# Binder variants against L-xylulose reductase

The target was L-xylulose reductase from Alteromonadales.

Target sequence: MGFDKTLLLGKTILITGAGKGIGKSCVQKCVDAGANIIAVARTKHDLEQLKQYAPSQIEIWPLDINSDAFYERLRGLSKLDGLLNNAGINRVAPMLEQTDENIDDVIAMNIRSVYRISQAALPALINSGAGAVVNMSSQMGFVGSPNRTLYCMSKHAVEGLTKALAVELATQNVRVNTVAPTFVETPMTKPMLENPDFKKFVYDMIPMKKIAQTDDVANACVFLLSELSAMITGTSIKIDGGWTAQ

Starting binder sequence: GEEELQRDLRRLLMYMQSLFEDMETRHWREVERLYENGADNVEERAEELYRGYVEEFFRIFFREYSRILSK

Here is the predicted structure of the unmutated complex.
């Protein structure tokens, strides 16, 4: 069962990290709901394959979100109805072993890029008259855990930015929210989840006894990008099978 | 006690999720660099890299899970 094909009709939505996993699923779901998509990723091959899903609705930007070329093109948009900040990385290490290179990379990708993309897109989002921003967060935006101090910091920053920007933009009718998944089944994780011991472990630890699919995350993103969530701003939708409610 | 065991198991799940995300983002970047540099056998090399990550993932999981359960 999918969304009504007119739910996002006439909307233009920019999605970062669009070539794989959750981002790809989000592109496809938004297109199925009638949207035009600007799909951003570094890997041109992935985007060219994605464009074949709906060639007339998908515009591809094979650009690094940390590049001047990307920001020049983004600032050139006169109108943008939705922004999904999905690109992100993780670099796991104990605090004493975390490297400056990893620190710089995670801050650049998970914090600085989200801020700068939101800033650059804001005039176009305001011009929409009903702009919506969704930031990809994580359960790590709400809790801490050993060896993930850098990632946790970055996702808490995204949650903080979301709240502040939602309040600031409320009178201009731009909404800002997060989605916060936990472990999601993707083509990359699927072989690991087929190991029976690991599968049992994961299922035993999650209250719903199952793992979210990329479509589960994408559906929440579509809802938050749509006018069905017109009174929803500054909050988060957790897609974690009950994990953080424990 | 039981509360400590459950806490350790929850921490292990969160650790394994983060470890995978770390491996995945490094894997994608390494594959991207292979395409950018015109390397031959990109698909085969990508699969070998992924298998290496999967092997390390399970080595860590089984070691830590066994350690927690033996407390």
């Amino acid at each position: 069962m999918g969304f009504d094909k007119t739910l996002l009709l006439g909307k233009t939505i920019l999605i970062t990290g669009a070539g794989k996993g959750i981002g790809k699923s989000c592109v496809q779901k938004c297109v199925d709901a009638g949207a035009n998509i600007i799909a951003v990723a570094r890997t041109k091959h992935d985007l060219e394959q994605l464009k074949q899903y709906a060639p007339s609705q998908i515009e591809i930007w094979p650009l690094d979100i940390n590049s001047d070329a990307f920001y020049e093109r983004l600032r050139g948009l006169s109108k943008l109805d939705g922004l999904l900040n999905n690109a992100g990385i993780n670099r796991v290490a104990p605090m004493l072993e975390q490297t400056d290179e990893n620190i710089d990379d995670v801050i650049a990708m998970n914090i600085r890029s989200v801020y700068r993309i939101s800033q650059a897109a804001l005039p176009a989002l305001i011009n929409s008259g009903a702009g919506a921003v969704v930031n990809m967060s994580s359960q790590m935006g709400f809790v801490g855990s050993p060896n993930r101090t850098l990632y946790c910091m970055s996702k808490h920053a995204v949650e903080g930015l979301t709240k502040a920007l939602a309040v600031e933009l409320a009178t201009q009718n731009v909404r800002v929210n997060t989605v916060a998944p936990t472990f999601v089944e993707t083509p990359m994780t699927k072989p690991m989840l087929e190991n029976p011991d690991f599968k049992k472990f994961v299922y035993d630890m999650i209250p719903m006894k199952k793992i979210a699919q990329t479509d589960d995350v994408a559906n929440a993103c579509v809802f938050l990008l749509s006018e069905l969530s017109a009174m929803i701003t500054g909050t988060s939708i957790k897609i974690d099978g009950g994990w953080t409610a424990q | 006690g039981e509360e400590e065991l459950q806490r350790d198991l929850r921490r292990l799940l969160m650790y394994m999720q983060s470890l995978f995300e770390d491996m995945e983002t490094r894997h994608w970047r390494e594959v991207e660099r292979l395409y950018e540099n015109g390397a031959d056998n990109v698909e085969e090399r990508a699969e070998e890299l992924y298998r290496g990550y999967v092997e390390e993932f399970f080595r860590i999981f089984f070691r830590e899970y066994s350690r927690i359960l033996s407390k």

All structures and binding outcomes here are predictions from a modelled interface, not measurements.

## 1. Leu13→Asp, Glu21→Ser and Asp22→Pro

The first candidate combined Leu13→Asp, Glu21→Ser and Asp22→Pro in binder helix 1 and came out far behind the starting design in the prediction. Leu13 had lain against target Phe201, Val202, Met205 and Trp243. Glu21 had hydrogen-bonded to target Asn90 and Tyr151, and Asp22 had formed a salt bridge with target Arg91. The candidate could not be placed reliably on the target, so its contacts were unknown. A charge in a hydrophobic pocket, a shortened polar side chain and a helix-breaking proline could each have contributed. The starting sequence remained the working design.

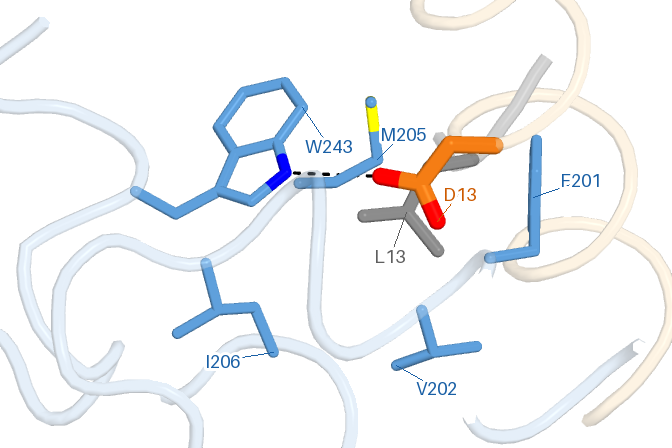
Binder Leu13→Asp, with the old side chain in gray, the new one in orange, and target Phe201, Val202, Met205, Ile206 and Trp243 in blue. Dashes in these pictures mark polar contacts in a single prediction; the text follows the consensus of the predictions, so the two can differ.

## 2. Leu13→Phe and Tyr65→Arg

With Leu13→Phe and Tyr65→Arg, the modelled interface improved, and both mutations were carried forward. Phe13 kept the leucine's hydrophobic partners and also reached target Ile206. In helix 2, Tyr65 had rested on target Phe201, whereas Arg65 only grazed target Asp197. Fuller occupation of the pocket by the aromatic ring was a plausible explanation, although the two mutations were not tested separately.

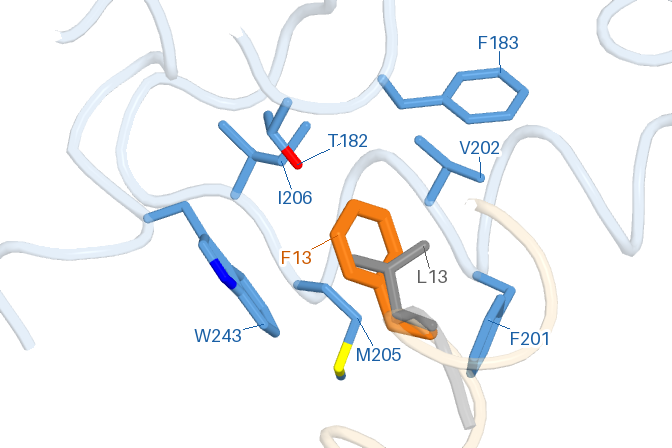
Binder Leu13→Phe among target Phe183, Phe201, Val202, Met205, Ile206 and Trp243.

## 3. Arg10→Phe and Leu12→Asp

Arg10→Phe and Leu12→Asp together were predicted to impair binding severely, and the working design was retained. In helix 1, Phe10 kept the arginine's contact with target Trp243 and added Met205. Asp12 stayed against target Phe201, as the leucine had, while binder Leu9 lost contact with that ring. A carboxylate is costly to strip of water beside a nonpolar surface, which made Asp12 the likelier cause, though Phe10 may have shared the blame.

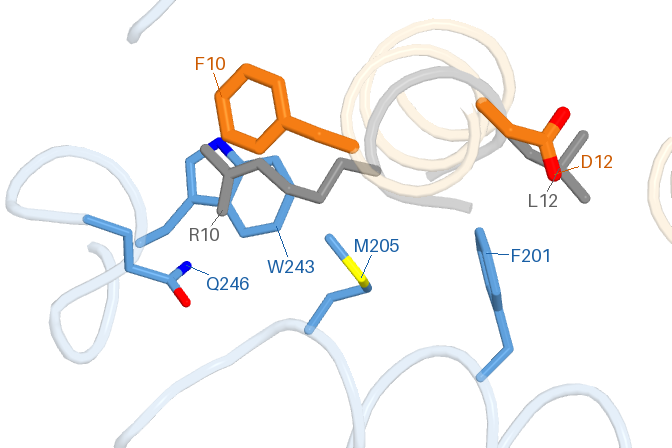
Binder Arg10→Phe and Leu12→Asp near target Phe201, Met205, Trp243 and Gln246.

## 4. Met14→Leu

The Met14→Leu candidate was predicted to bind more tightly and became the working design. Met14, in helix 1, had touched target Met140 and Trp243, and leucine extended these contacts to Gln139 and Ser145. Elsewhere, binder Arg10 gained contact with target Met205, while binder Gln17 lost its hydrogen bond to target Thr182. The branched, less flexible leucine probably fitted this recess well enough to outweigh that loss.

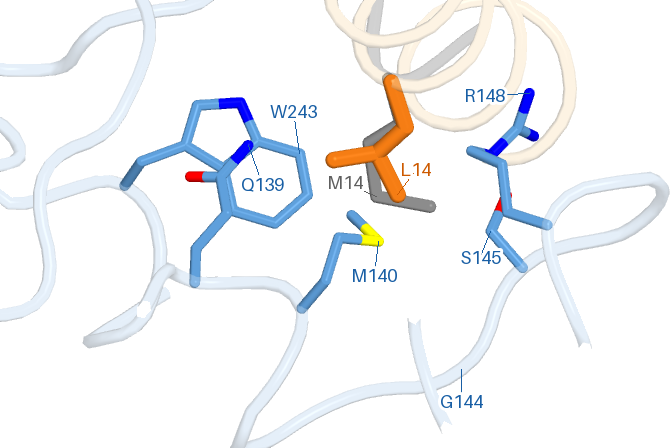
Binder Met14→Leu beside target Gln139, Met140, Ser145, Arg148 and Trp243.

## 5. Leu14→Phe and Arg26→Met

For Leu14→Phe with Arg26→Met, predicted affinity was lower, and neither was kept. Phe14 lost the leucine's contact with target Ser145 but met target Arg148, including through a backbone hydrogen bond, while binder Tyr15 lost contact with that arginine. Farther along helix 1, Arg26 had leaned against the like-charged target Arg91, whereas Met26 found no consistent partner. Crowding by the larger ring or lost packing at position 26 may have outweighed any relief of charge repulsion.

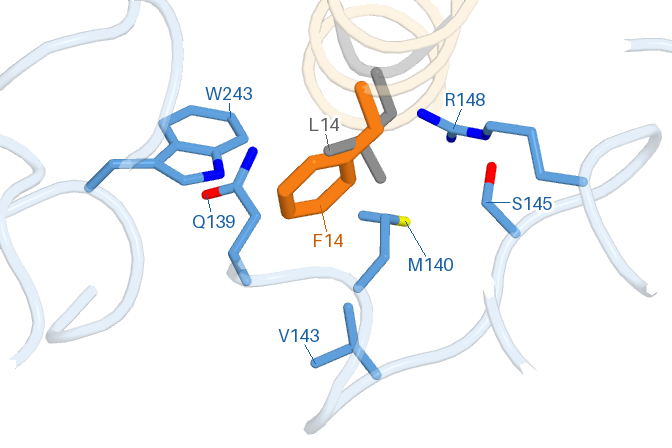
Binder Leu14→Phe with target Gln139, Met140, Ser145, Arg148 and Trp243.

## 6. Phe58→Leu

Phe58→Leu, in helix 2, came out ahead in the prediction and entered the working design. Leucine preserved the contacts with target Asn195 and Phe198 but gave up Met192, and binder Phe62 gained contact with target Asn195. Binder Trp28 lost contact with target Met188, and binder Glu32 lost a hydrogen bond to target Thr43. The smaller side chain may have let helix 2 settle more comfortably, but the contacts did not clearly explain the gain.

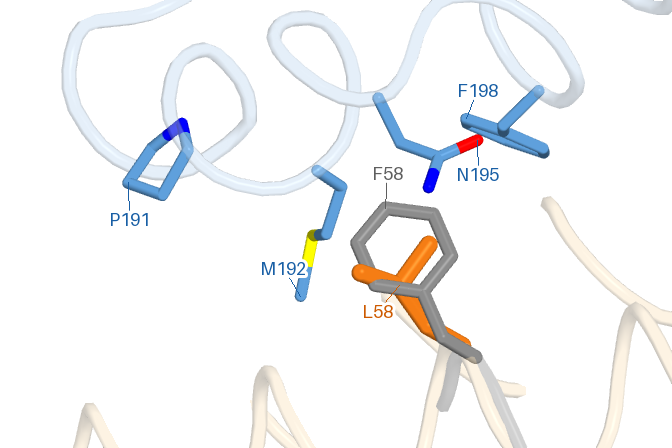
Binder Phe58→Leu near target Pro191, Met192, Asn195 and Phe198.

## 7. Arg10→Val, Leu14→Met and Arg26→Tyr

With Arg10→Val, Leu14→Met and Arg26→Tyr, the modelled interface deteriorated sharply, and the candidate was set aside. Val10 still touched target Met205 and Trp243, but Met14 lacked the leucine's contact with target Gln139, and Tyr26 no longer engaged target Arg91. Although hydrogen bonds formed to target Arg148, binder Glu21, Asp22 and Thr25 lost theirs to target Asn90, the Val92 backbone and Arg91, respectively. Methionine had already trailed leucine at position 14, and the erosion of this polar network probably added to the cost.

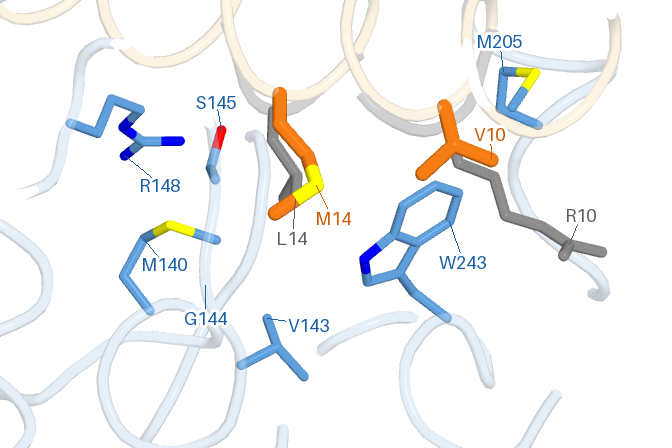
Binder Leu14→Met and Arg10→Val with target Met140, Ser145, Arg148, Met205 and Trp243.

## 8. Arg11→Asn

Arg11→Asn left predicted affinity essentially unchanged and was not adopted. At this helix 1 position, both residues touched target Pro146 and made a backbone hydrogen bond with target Arg148. Asparagine added a hydrogen bond to target Ser145, which may have done little more than replace one to water.

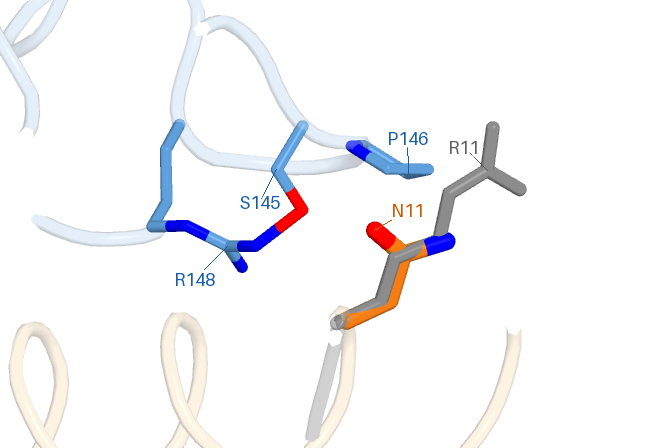
Binder Arg11→Asn beside target Ser145, Pro146 and Arg148.

## 9. Phe20→Ala

Phe20→Ala came out about level in the prediction, so the working design stayed as it was. The ring, midway along helix 1, had covered target Met188, Thr189 and Met192, whereas alanine touched target Phe183. Elsewhere, binder Arg29 gained a salt bridge with target Asp105, and binder Tyr50 a hydrogen bond to the backbone of target Pro187. Such adjustments may have compensated for the lost hydrophobic surface.

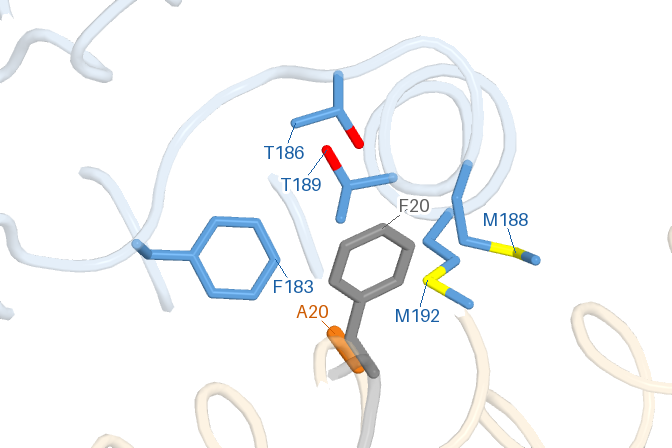
Binder Phe20→Ala near target Phe183, Met188, Thr189 and Met192.

## 10. Phe13→Ala

The Phe13→Ala candidate was predicted to bind far more weakly and was discarded. Alanine still touched target Phe201, Met205 and Trp243 but no longer reached Val202 or Ile206. Binder Arg10 and Tyr15 also lost contact with target Trp243 and Arg148, respectively. This single mutation isolated the importance of position 13, where a methyl group presumably left much of the hydrophobic pocket empty.

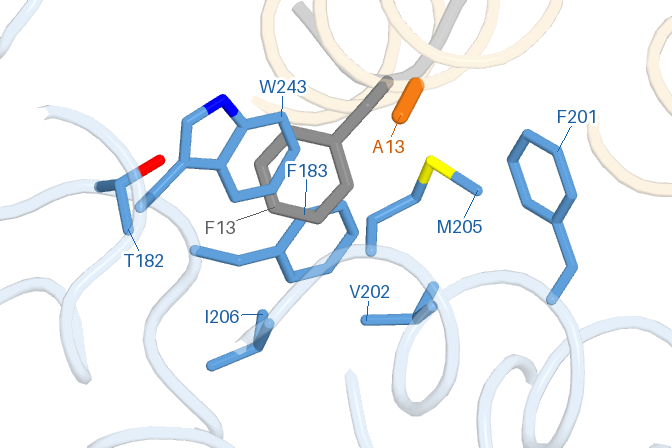
Binder Phe13→Ala among target Phe201, Val202, Met205, Ile206 and Trp243.

## 11. Trp28→Gln

Trp28→Gln made no appreciable difference to predicted binding and was not carried forward. The tryptophan, late in helix 1, had lain against target Lys20, while glutamine only brushed target Thr43. Binder Asp22 and Thr25 lost their polar links to target Arg91, but the close approach between that residue's charge and that of binder Arg26 also disappeared. These effects may have offset one another, and the large ring appeared dispensable.

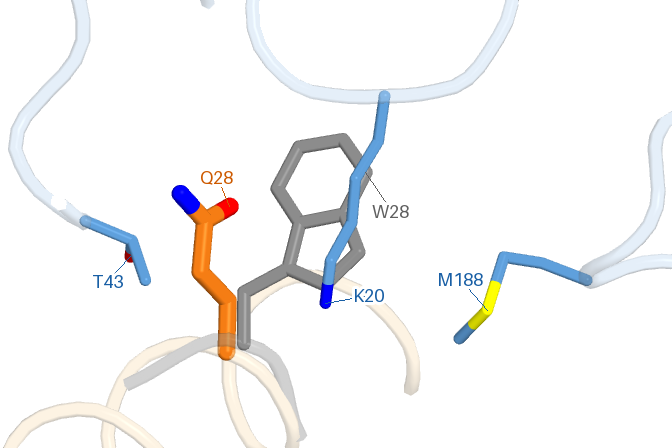
Binder Trp28→Gln with target Lys20, Thr43 and Met188.

## 12. Phe13→Trp

Phe13→Trp was predicted to impair binding, and phenylalanine was retained. Tryptophan kept the existing pocket contacts, added target Phe183 and Ile211, and hydrogen-bonded to target Thr182. Binder Leu14 and Gln17 also gained contacts, although binder Met16 separated from target Phe198. The richer set of contacts did not account for the outcome. One possibility was that the indole overfilled a pocket better matched to phenylalanine.

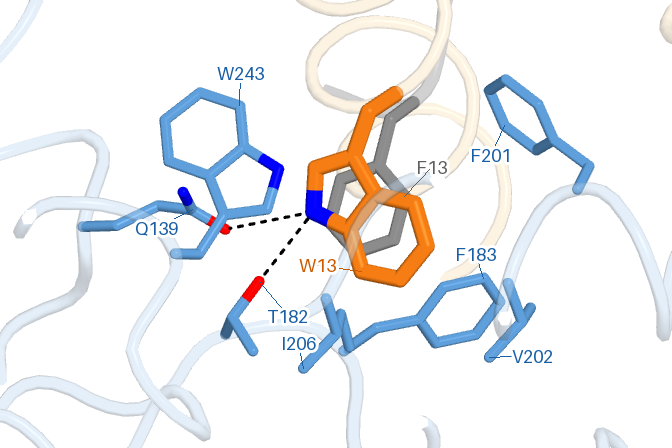
Binder Phe13→Trp among target Thr182, Phe183, Phe201, Val202, Ile206 and Trp243.

## 13. Phe20→Ala, Trp28→Asp and Tyr50→Lys

For Phe20→Ala, Trp28→Asp and Tyr50→Lys together, predicted affinity was higher, and all three joined the working design. Ala20 again exchanged target Met188, Thr189 and Met192 for Phe183. Asp28 replaced the tryptophan's packing against target Lys20 with a salt bridge. In helix 2, Lys50 stayed against target Met188 but hydrogen-bonded to the backbone of Pro187 instead of that of Met188. Binder Glu24 also gained a hydrogen bond to target Thr186.

Since Phe20→Ala had been neutral alone, the gain probably involved one or both of the other mutations. Charge pairing at position 28 would fit the lack of benefit from uncharged glutamine, but its contribution was not isolated.

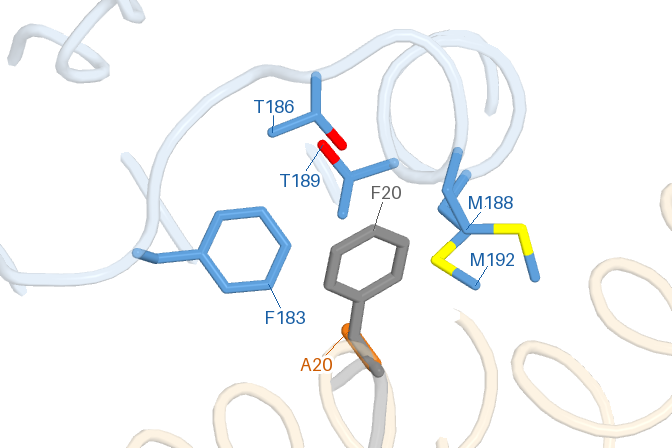
Binder Phe20→Ala with target Phe183, Thr186, Met188, Thr189 and Met192.

## 14. Phe62→Asn

The Phe62→Asn candidate was predicted to bind about as tightly as the working design and was not adopted. Phe62, in helix 2, had rested against target Asn195 and Asp197, whereas asparagine made no lasting contact. An aromatic ring on such a polar surface probably contributed little to begin with.

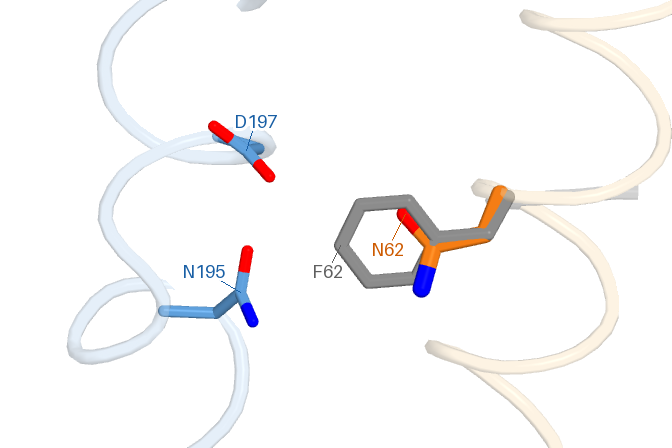
Binder Phe62→Asn near target Asn195 and Asp197.

## 15. Gln17→Trp, Glu32→Gln and Tyr35→Gln

Gln17→Trp, Glu32→Gln and Tyr35→Gln, all in helix 1, together came out behind in the prediction and were not kept. Trp17 remained against target Thr182 and Phe183 and reached Val184, but lost the hydrogen bond to target Gln139. Gln32 touched target Arg42 without the former salt bridge. Tyr35 had lain against target Thr43 and His45, hydrogen-bonding to the latter, whereas Gln35 only skimmed them. Each mutation removed a polar interaction, so any of them could have contributed.

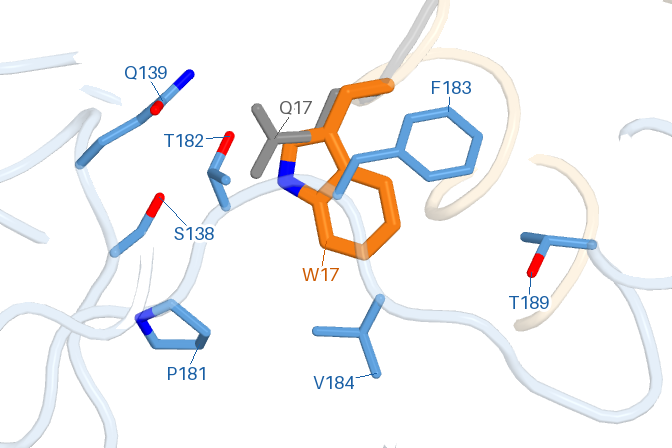
Binder Gln17→Trp beside target Gln139, Thr182, Phe183 and Val184.

## Final design and target preferences

Candidate 13 was the best overall and came out far ahead of the starting design in the prediction, with a confidently modelled interface. It carried Leu13→Phe, Met14→Leu, Phe20→Ala, Trp28→Asp, Tyr50→Lys, Phe58→Leu and Tyr65→Arg.

Final binder sequence: GEEELQRDLRRLFLYMQSLAEDMETRHDREVERLYENGADNVEERAEELKRGYVEEFLRIFFRERSRILSK

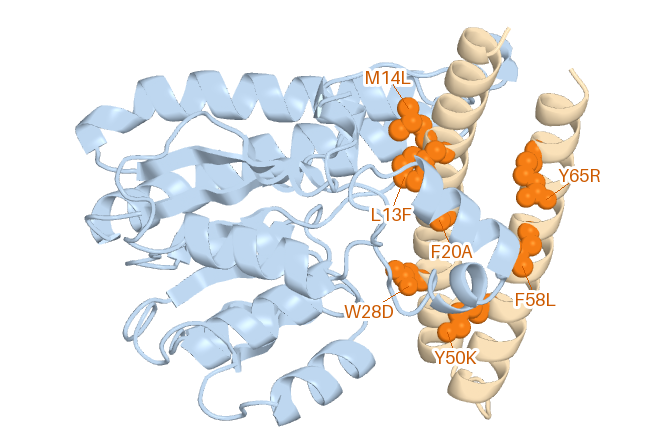
The final complex, with the target in pale blue, the binder in pale orange and side chains that differ from the start as orange spheres.

The predictions favored hydrophobic side chains of closely matched size on binder helix 1. At position 13, facing target Phe201, Val202, Met205, Ile206 and Trp243, phenylalanine was preferred to tryptophan and strongly preferred to alanine. At position 14, beside target Met140 and Trp243, leucine was preferred to methionine. On helix 2, leucine suited position 58 better than phenylalanine, joining binder Phe57 and Phe61 around target Phe198.

Beyond this core, the favored designs matched the target's polar groups. Binder Gln17 and Glu21 hydrogen-bonded to target Gln139 and Tyr151, and the acidic binder residues Asp22, Asp28 and Glu32 paired with target Arg91, Lys20 and Arg42, respectively. Support for these residues, and for binder Arg26, Tyr35 and Lys50, came only from combined mutations. Binder positions 11, 20, 28 and 62 each tolerated a smaller side chain.

The predictions disfavored underfilling or overfilling the pocket at binder position 13. They also disfavored combinations that put aspartate at hydrophobic position 12 or 13, introduced proline into helix 1, or stripped away that helix's polar contacts.